# Shaping a nanobody against a MaoC-like protein

The target is a MaoC-like domain-containing protein from Actinomycetota, possibly one domain of a longer chain. Its binding site is mostly loops, with a few helical residues, and mixes hydrophobic side chains with exposed backbone.

Target sequence: MRIEVTEEFIRSGSSAFGVDVAVHHDRNAAQAAGLRHIIMSTPHLSALMEAVVVSTFGGRVRDLRISMIRPVFAGTTVEIDVAQTHAGWAVTMTDVEQPDRALCAAACS

Starting nanobody: QVQLVESGGGLVQAGDSLRLSCAASGRTISTDTVAWFRQAPGKEREFVAAIILGDGSTYYADSVRGRFTISKDNAKNTVNLRMNSLKSEDTAIYYCAATADNYPFLVRRPIFYQYWGQGTQVTVSS

Predicted complex (target, then binder):
């Protein structure tokens, strides 16, 4: 699944999950923290990855654990891939312009 | 509203140990990173330690590495800071902080944390 990560997408997701940390809302605050732009929040990413698993394989997702490897910046187009494992599912998000480098990964059952 | 409540502060002598605890009260929220910061009189708030609850990864300021240990107590549902070999330089108000994010490269930055406790005083006399 391919998604455009816009500023509005990031802000809407952060607000929906009650994540009020400035690096998700304010470009100047993100830059002061050493980031070139605002970034997606972890609860938003977890919910997005869960939704992709459900839409691909159906059923319910339990015990999703996410690892944040690199920031998911506003202006990135991402690819989300799901693979079935012995324990459940593995989910990987990559920048379509840097497909050999994962941005985040999750495992769930 | 979420409140973080620190406990375990006090007056001790150099070389002593002390254990701080951080508990959340109020509404249940998603929290994935918990940290301790400290602030001495006339100084800026500084990072002490952090734990990412999902994978158990821990992070320490260089000034406390090897002396302090951050851990999760699942039975009490608290995050603890065990402080050994205390020095007078460790005298400060210690703050617990938490966020729903788990970005390892941001754990040292106060801007990363959404929730803060009111602090507990630790005083180390010589």

Every structure and verdict on binding here comes from prediction, not measurement. Residues are numbered sequentially along each chain, without an antibody numbering scheme. Each mutant is built on the running best, initially the starting nanobody, and compared with it.

## The CDR3 loop

In the binder, Asn102 hydrogen-bonds to target Thr42 and Ile66, while Gln114 bonds to the backbone of Gly18 and Asp20 and lies against Val19. What happens with Asn102Trp and Gln114Trp?

Prediction: The mutant ranks far lower, with no reliable placement on the target. Two bulky rings probably fit poorly where small amides meet backbone, though either could be responsible.

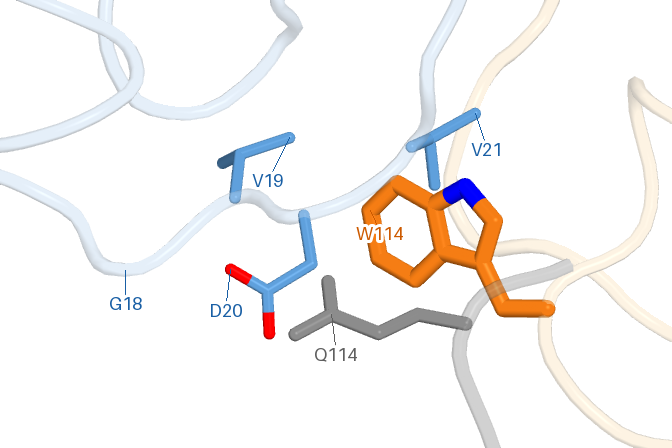
Gln114Trp beside target Gly18, Val19, Asp20 and Val21, with the old side chain gray, the new one orange and the target blue. Dashes in these pictures mark polar contacts in a single prediction; the text follows the consensus of the predictions, so the two can differ.

Binder Ala100 rests on target Pro43, and Arg109 touches Ala33 and bonds to its backbone. How do Ala100Pro and Arg109Leu fare?

Prediction: They rank higher and become the running best. Pro100 reaches both Val19 and Pro43, Leu109 keeps the Ala33 contact without the bond, and binder Leu106 now meets Leu35. Added hydrophobic contact and a stiffer loop may both help.

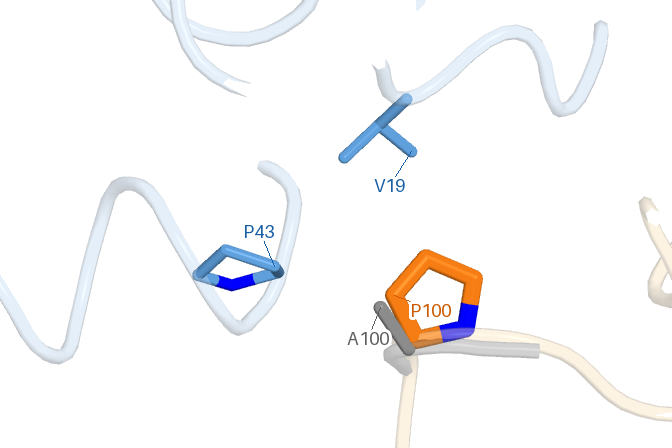
Ala100Pro with target Val19 and Pro43.

Binder Leu106 sits against target Leu35, and Ile111 against Ala22. Where do Leu106Asn and Ile111Thr leave the design?

Prediction: It ranks far lower. Asn106 only grazes Ala33, Thr111 only grazes Val21, and binder Gly54 loses its bond to Arg65. These polar replacements seem ill suited to nonpolar partners.

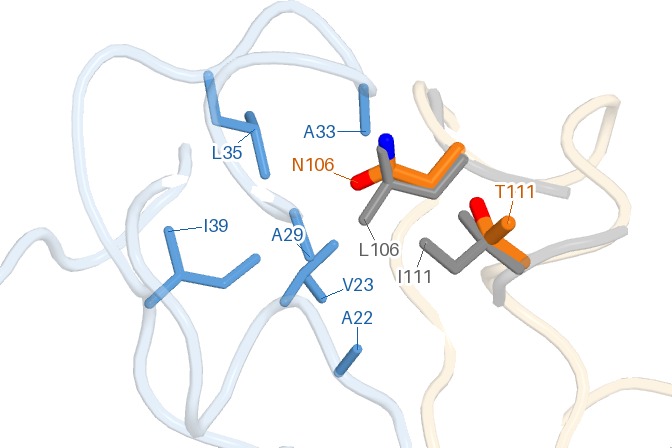
Ile111Thr and Leu106Asn near target Ala22, Ala29, Ala33 and Leu35.

Next to Asn102 and its bonds, binder Tyr103 contacts target Ile39 and Met68 and bonds to the Met40 backbone, while Pro104 leans on Met68. What follows from Asn102Gln, Tyr103Met and Pro104Tyr?

Prediction: The rank is about level, so the running best stays. Gln102 keeps the Thr42 bond, Met103 touches Ile39, Ser41 and Met68, and Tyr104 adds a bond to the Ile69 backbone. Losses, including the Ile66 and Met40 bonds and the Pro43 and Leu35 contacts, may cancel the gains.

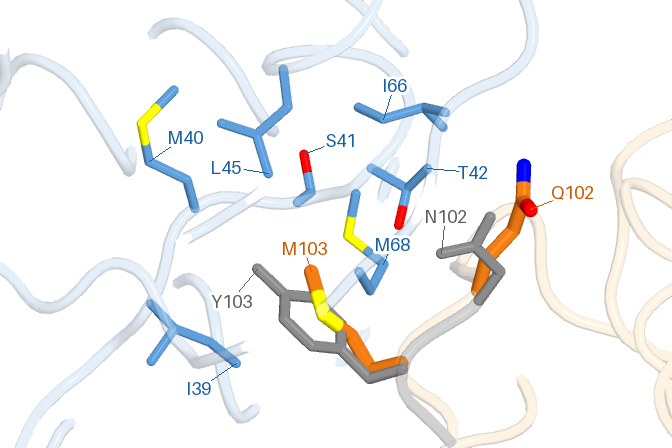
Tyr103Met and Asn102Gln among target Ile39, Ser41, Thr42, Ile66 and Met68.

## CDR2 and CDR3 along the target's loops

Binder Asp55, in CDR2, has no lasting target contact, whereas Pro104 has Met68. What do Asp55Ser and Pro104His do?

Prediction: The ranking hardly moves, and neither is kept. Ser55 remains unengaged, and His104 just brushes Met68 and Ile69. Position 104 appears fairly tolerant.

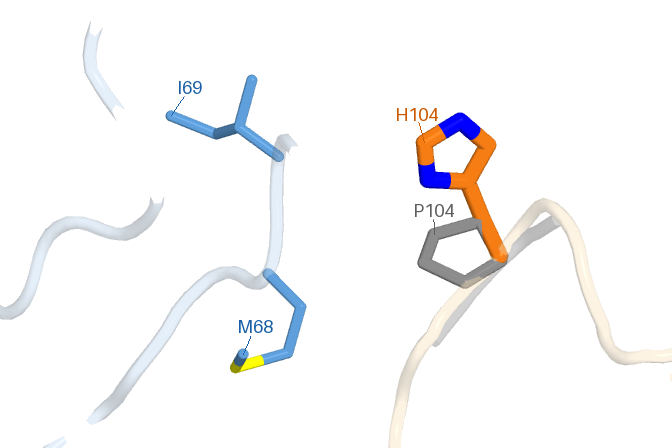
Pro104His beside target Met68 and Ile69.

The backbone of binder Gly54 bonds to target Arg65, and Gln114 holds the Gly18 to Asp20 loop. How does a mutant with Gly54Lys and Gln114His compare?

Prediction: It ranks far lower. Lys54 bonds to the Ile66 backbone instead, and His114 keeps the Asp20 bond and touches Val21 but loses Gly18 and Val19. Histidine may be unable to span the loop as glutamine does.

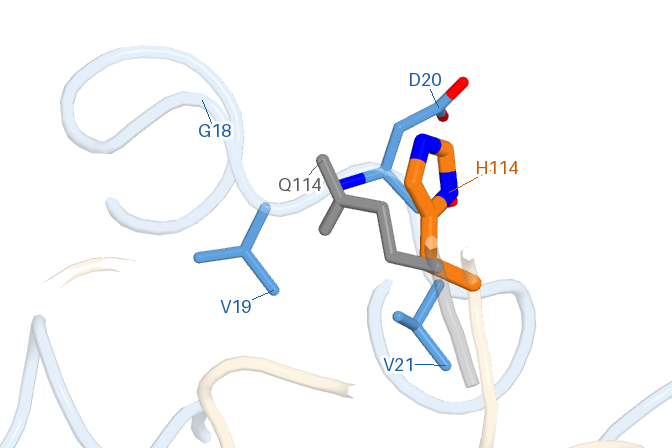
Gln114His against target Gly18, Val19, Asp20 and Val21.

With those same contacts in play, what about Gly54Ser and Gln114Pro?

Prediction: This pair also ranks far lower. Ser54 scarcely reaches Arg65, Pro114 rests on Val21, and binder Pro100 leaves Pro43. Proline cannot donate glutamine's hydrogen bonds, a plausible cause, but both mutants also remove Gly54, so the effects cannot be separated.

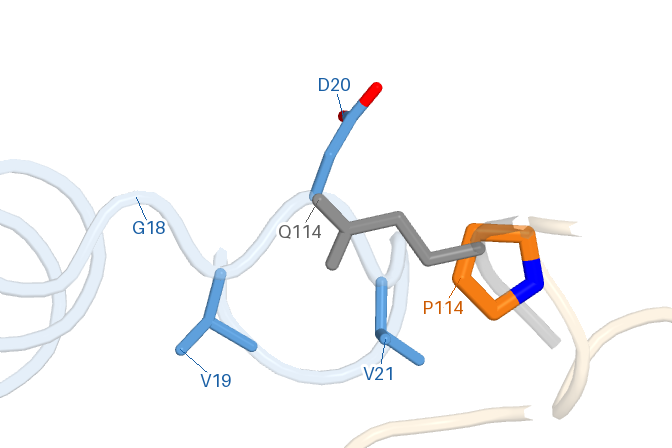
Gln114Pro by the target loop from Gly18 to Val21.

Binder Thr99 skims target Val21, Pro100 covers Val19 and Pro43, and Asn102 bonds to Thr42 and Ile66. What comes of Thr99Asn, Pro100Ser and Asn102Phe?

Prediction: The result is a far lower rank. Asn99 still skims Val21, while Ser100 hardly touches proline's partners. Phe102 keeps its backbone bond to Thr42 and lies against Ile66 without bonding, and the Gly54 bond to Arg65 disappears. Looser packing and fewer bonds probably share the blame.

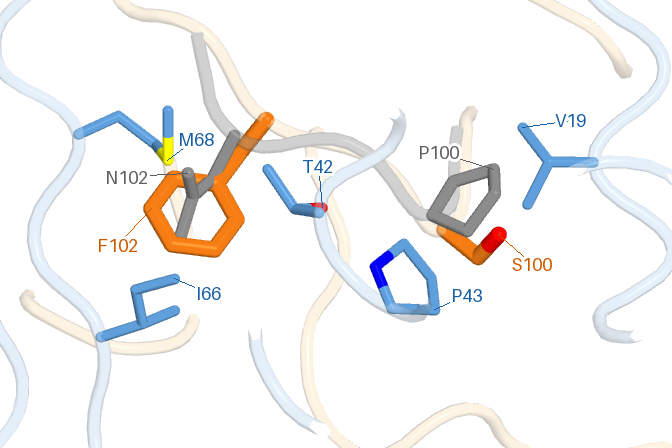
Asn102Phe and Pro100Ser with target Val19, Thr42, Pro43 and Ile66.

Neither binder Asp32, in CDR1, nor Asp55 touches the target consistently. How do Asp32Tyr and Asp55Trp compare with the running best?

Prediction: They rank higher and are carried forward. Tyr32 stays out of steady contact, but Trp55 lies along Arg65, Ile66 and Ser67 and bonds to the Ile66 backbone. Its large ring plausibly reaches surface that aspartate and serine miss, although Tyr32 could contribute indirectly.

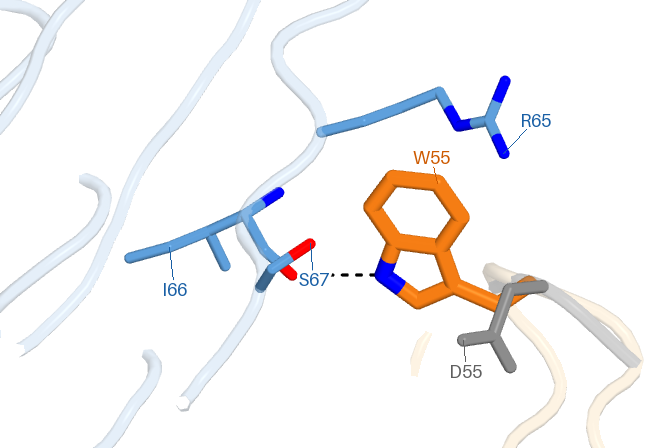
Asp55Trp alongside target Arg65, Ile66 and Ser67.

## The middle of the interface and its flanks

Binder Trp55 now covers that stretch, Asp101 bonds to target His24 and the Thr42 backbone, and Leu109 touches Ala33. What is the effect of Trp55Lys, Asp101Trp and Leu109Ile?

Prediction: The mutant ranks far lower, and its position on the target is uncertain. Tryptophan probably cannot reproduce the bonds of Asp101, and lysine puts positive charge near Arg65, but no replacement is tested alone.

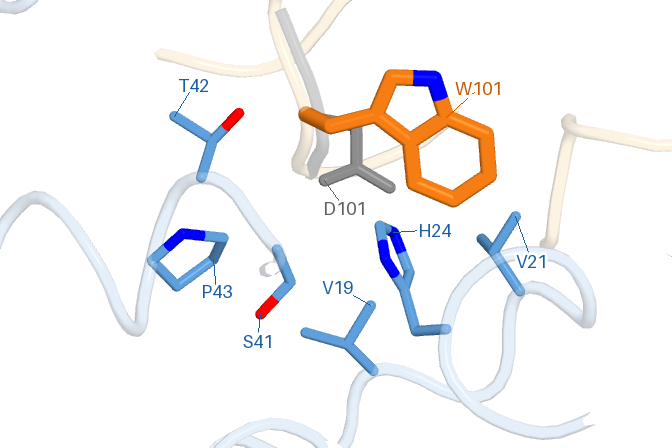
Asp101Trp, laid onto the earlier design's pose, near target His24, Ser41 and Thr42.

Binder Pro100 contacts target Val19 and Pro43, Leu106 is now only lightly against Ala33, Leu35 and Ile39, and Ile111 rests on Ala29. Where do Pro100Phe, Leu106Phe and Ile111Thr rank?

Prediction: Far lower. Phe100 keeps proline's partners and Phe106 presses on Leu35 and Ile39, but Thr111 merely grazes Val21. Elsewhere, binder Phe105 loses Arg70, Leu109 loses Ala33, and Gln114 loses its Asp20 bond. The loop may be shifting to accommodate the replacements.

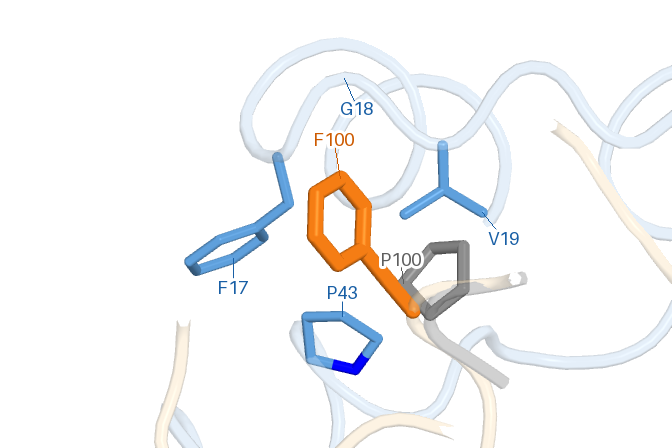
Pro100Phe near target Phe17, Gly18, Val19 and Pro43.

Binder Phe105 lies on target Arg70 and Pro71, and Pro100 on Val19 and Pro43. What happens with Pro100Ser and Phe105Tyr?

Prediction: The design again ranks far lower. Tyr105 retains both partners, whereas Ser100 makes only glancing contacts, and binder Gln114 loses Asp20. Since both serine and phenylalanine at 100 accompany large drops, proline's shape and rigidity may matter more than hydrophobicity alone.

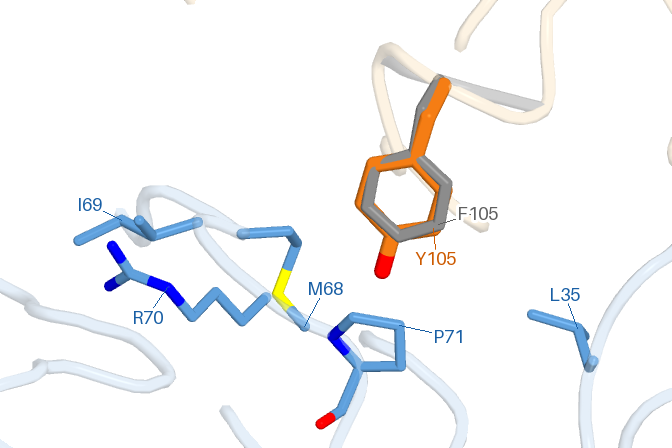
Phe105Tyr beside target Ile69, Arg70 and Pro71.

## Around target Ile39 and Met68

Binder Tyr103 engages target Ile39, Met40 and Met68, while Leu106 skims the Leu35 area and Phe112 skims Val21. How do Tyr103Gly, Leu106Tyr and Phe112Trp fare?

Prediction: The trio ranks lower. Gly103 offers only a backbone bond to Thr42. Tyr106 meets Leu35, Ile39 and Pro71, and Trp112 reaches Val23, His24, Ile39 and Thr42, but binder Trp55 loses its Arg65 contact and Ile66 bond, and Pro100 loses Pro43. The new rings may only partly compensate for the missing one.

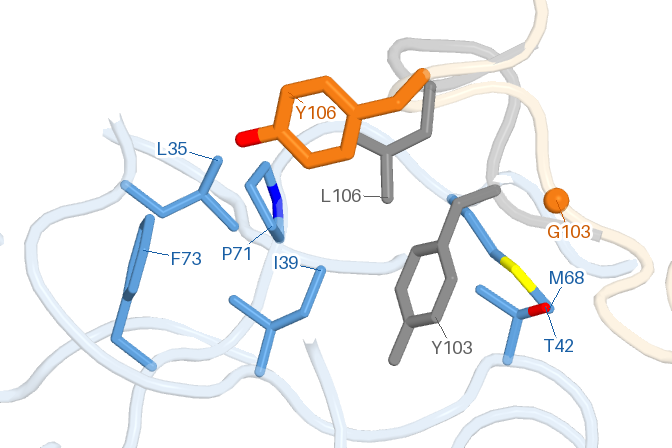
Tyr103Gly and Leu106Tyr, with the old binder laid onto the new pose, near target Leu35, Ile39, Thr42 and Pro71.

Alongside those contacts of Tyr103 and Phe112, binder Tyr115 brushes target Gly18. What do Tyr103Glu, Phe112Asn and Tyr115Glu bring?

Prediction: A far lower rank, and no trustworthy model of the complex. Burying a charge between Ile39 and Met68 is likely costly, though two other rings vanish as well.

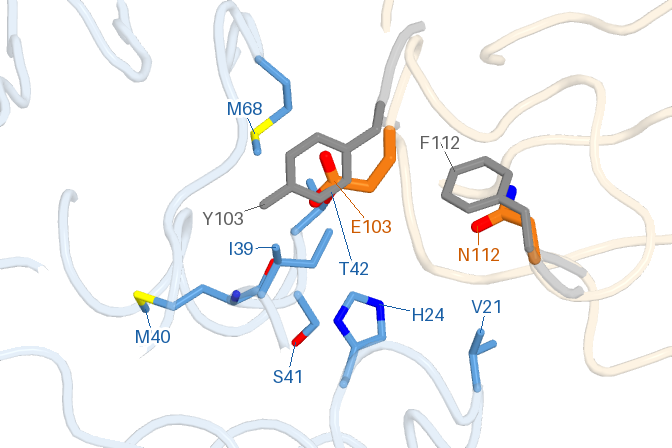
Tyr103Glu and Phe112Asn near target Val21, Ile39, Met40 and Met68.

Binder Tyr103 spans target Ile39 and Met68, and Gln114 bonds to Gly18 and Asp20. What about Tyr103Leu with Gln114Val?

Prediction: This mutant ranks far lower. Leu103 holds only Met68, Val114 hardly reaches Asp20 and Val21, and binder Pro100 slips off Pro43. Leucine may fill the space less well than a ring or methionine, and valine's side chain cannot hydrogen-bond.

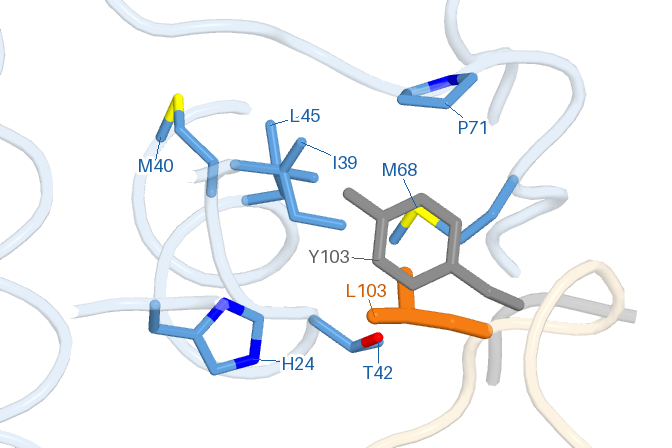
Tyr103Leu among target Ile39, Met40, Leu45 and Met68.

Binder Leu53 has no regular target contact, Tyr103 bonds to the target's Met40 backbone, and Phe112 skims Val21. What results from Leu53Gly, Tyr103Phe and Phe112Ser?

Prediction: The mutant ranks higher and becomes the running best. Phe103 gives up the Met40 bond but nestles among His24, Ile39, Ser41, Thr42, Leu45 and Met68. Gly53 stays unengaged, Ser112 still skims Val21, and binder Trp55 trades Ile66 for a bond to Ser67. Shedding the hydroxyl may let the ring seat more snugly, though the other replacements could share the credit.

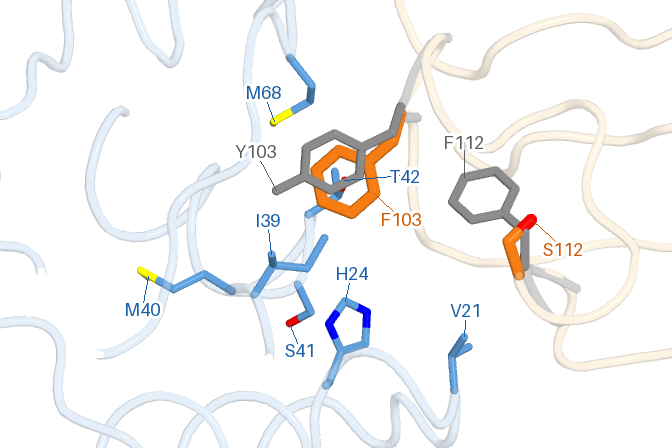
Tyr103Phe and Phe112Ser with target Val21, His24, Ile39, Thr42 and Met68.

## What this target wants

The overall best carries Asp32Tyr, Leu53Gly, Asp55Trp, Ala100Pro, Tyr103Phe, Arg109Leu and Phe112Ser. It ranks far higher than the start, with a confidently predicted interface.

Final sequence: QVQLVESGGGLVQAGDSLRLSCAASGRTISTYTVAWFRQAPGKEREFVAAIIGGWGSTYYADSVRGRFTISKDNAKNTVNLRMNSLKSEDTAIYYCAATPDNFPFLVRLPISYQYWGQGTQVTVSS

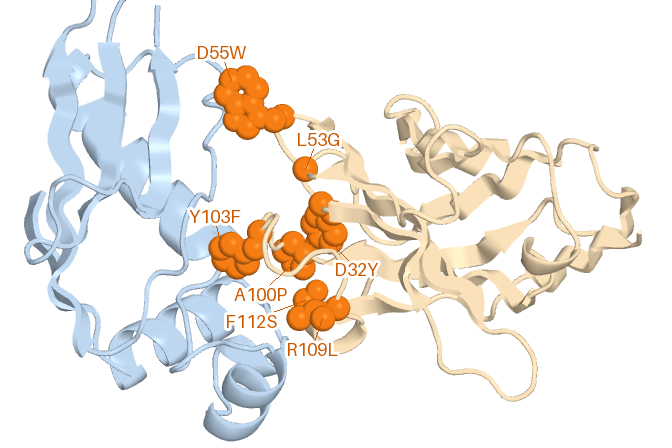
The final complex, with the target pale blue, the binder pale orange and side chains that differ from the start as orange spheres.

The predictions favor a hydrophobic CDR3 core: binder Pro100 on target Val19 and Pro43, and Phe103 among Ile39, Leu45 and Met68. Around it, they favor nonpolar side chains, with Phe105 on Arg70 and Pro71, Leu106 on Leu35, Leu109 on Ala33 and Ile111 on Ala29. In CDR2, Trp55 extends the interface over Arg65 and Ser67.

They also favor keeping the binder's polar anchors: Asp101 at His24 and Thr42, a small amide at 102, and Gln114 on the backbone of Gly18 and Asp20. Position 104 looks more forgiving. They disfavor bulky rings at 101 and 102, charge or a missing side chain at 103, threonine at 111, and replacing Gly54, Pro100 or Gln114, although each warning comes from mutants with several replacements.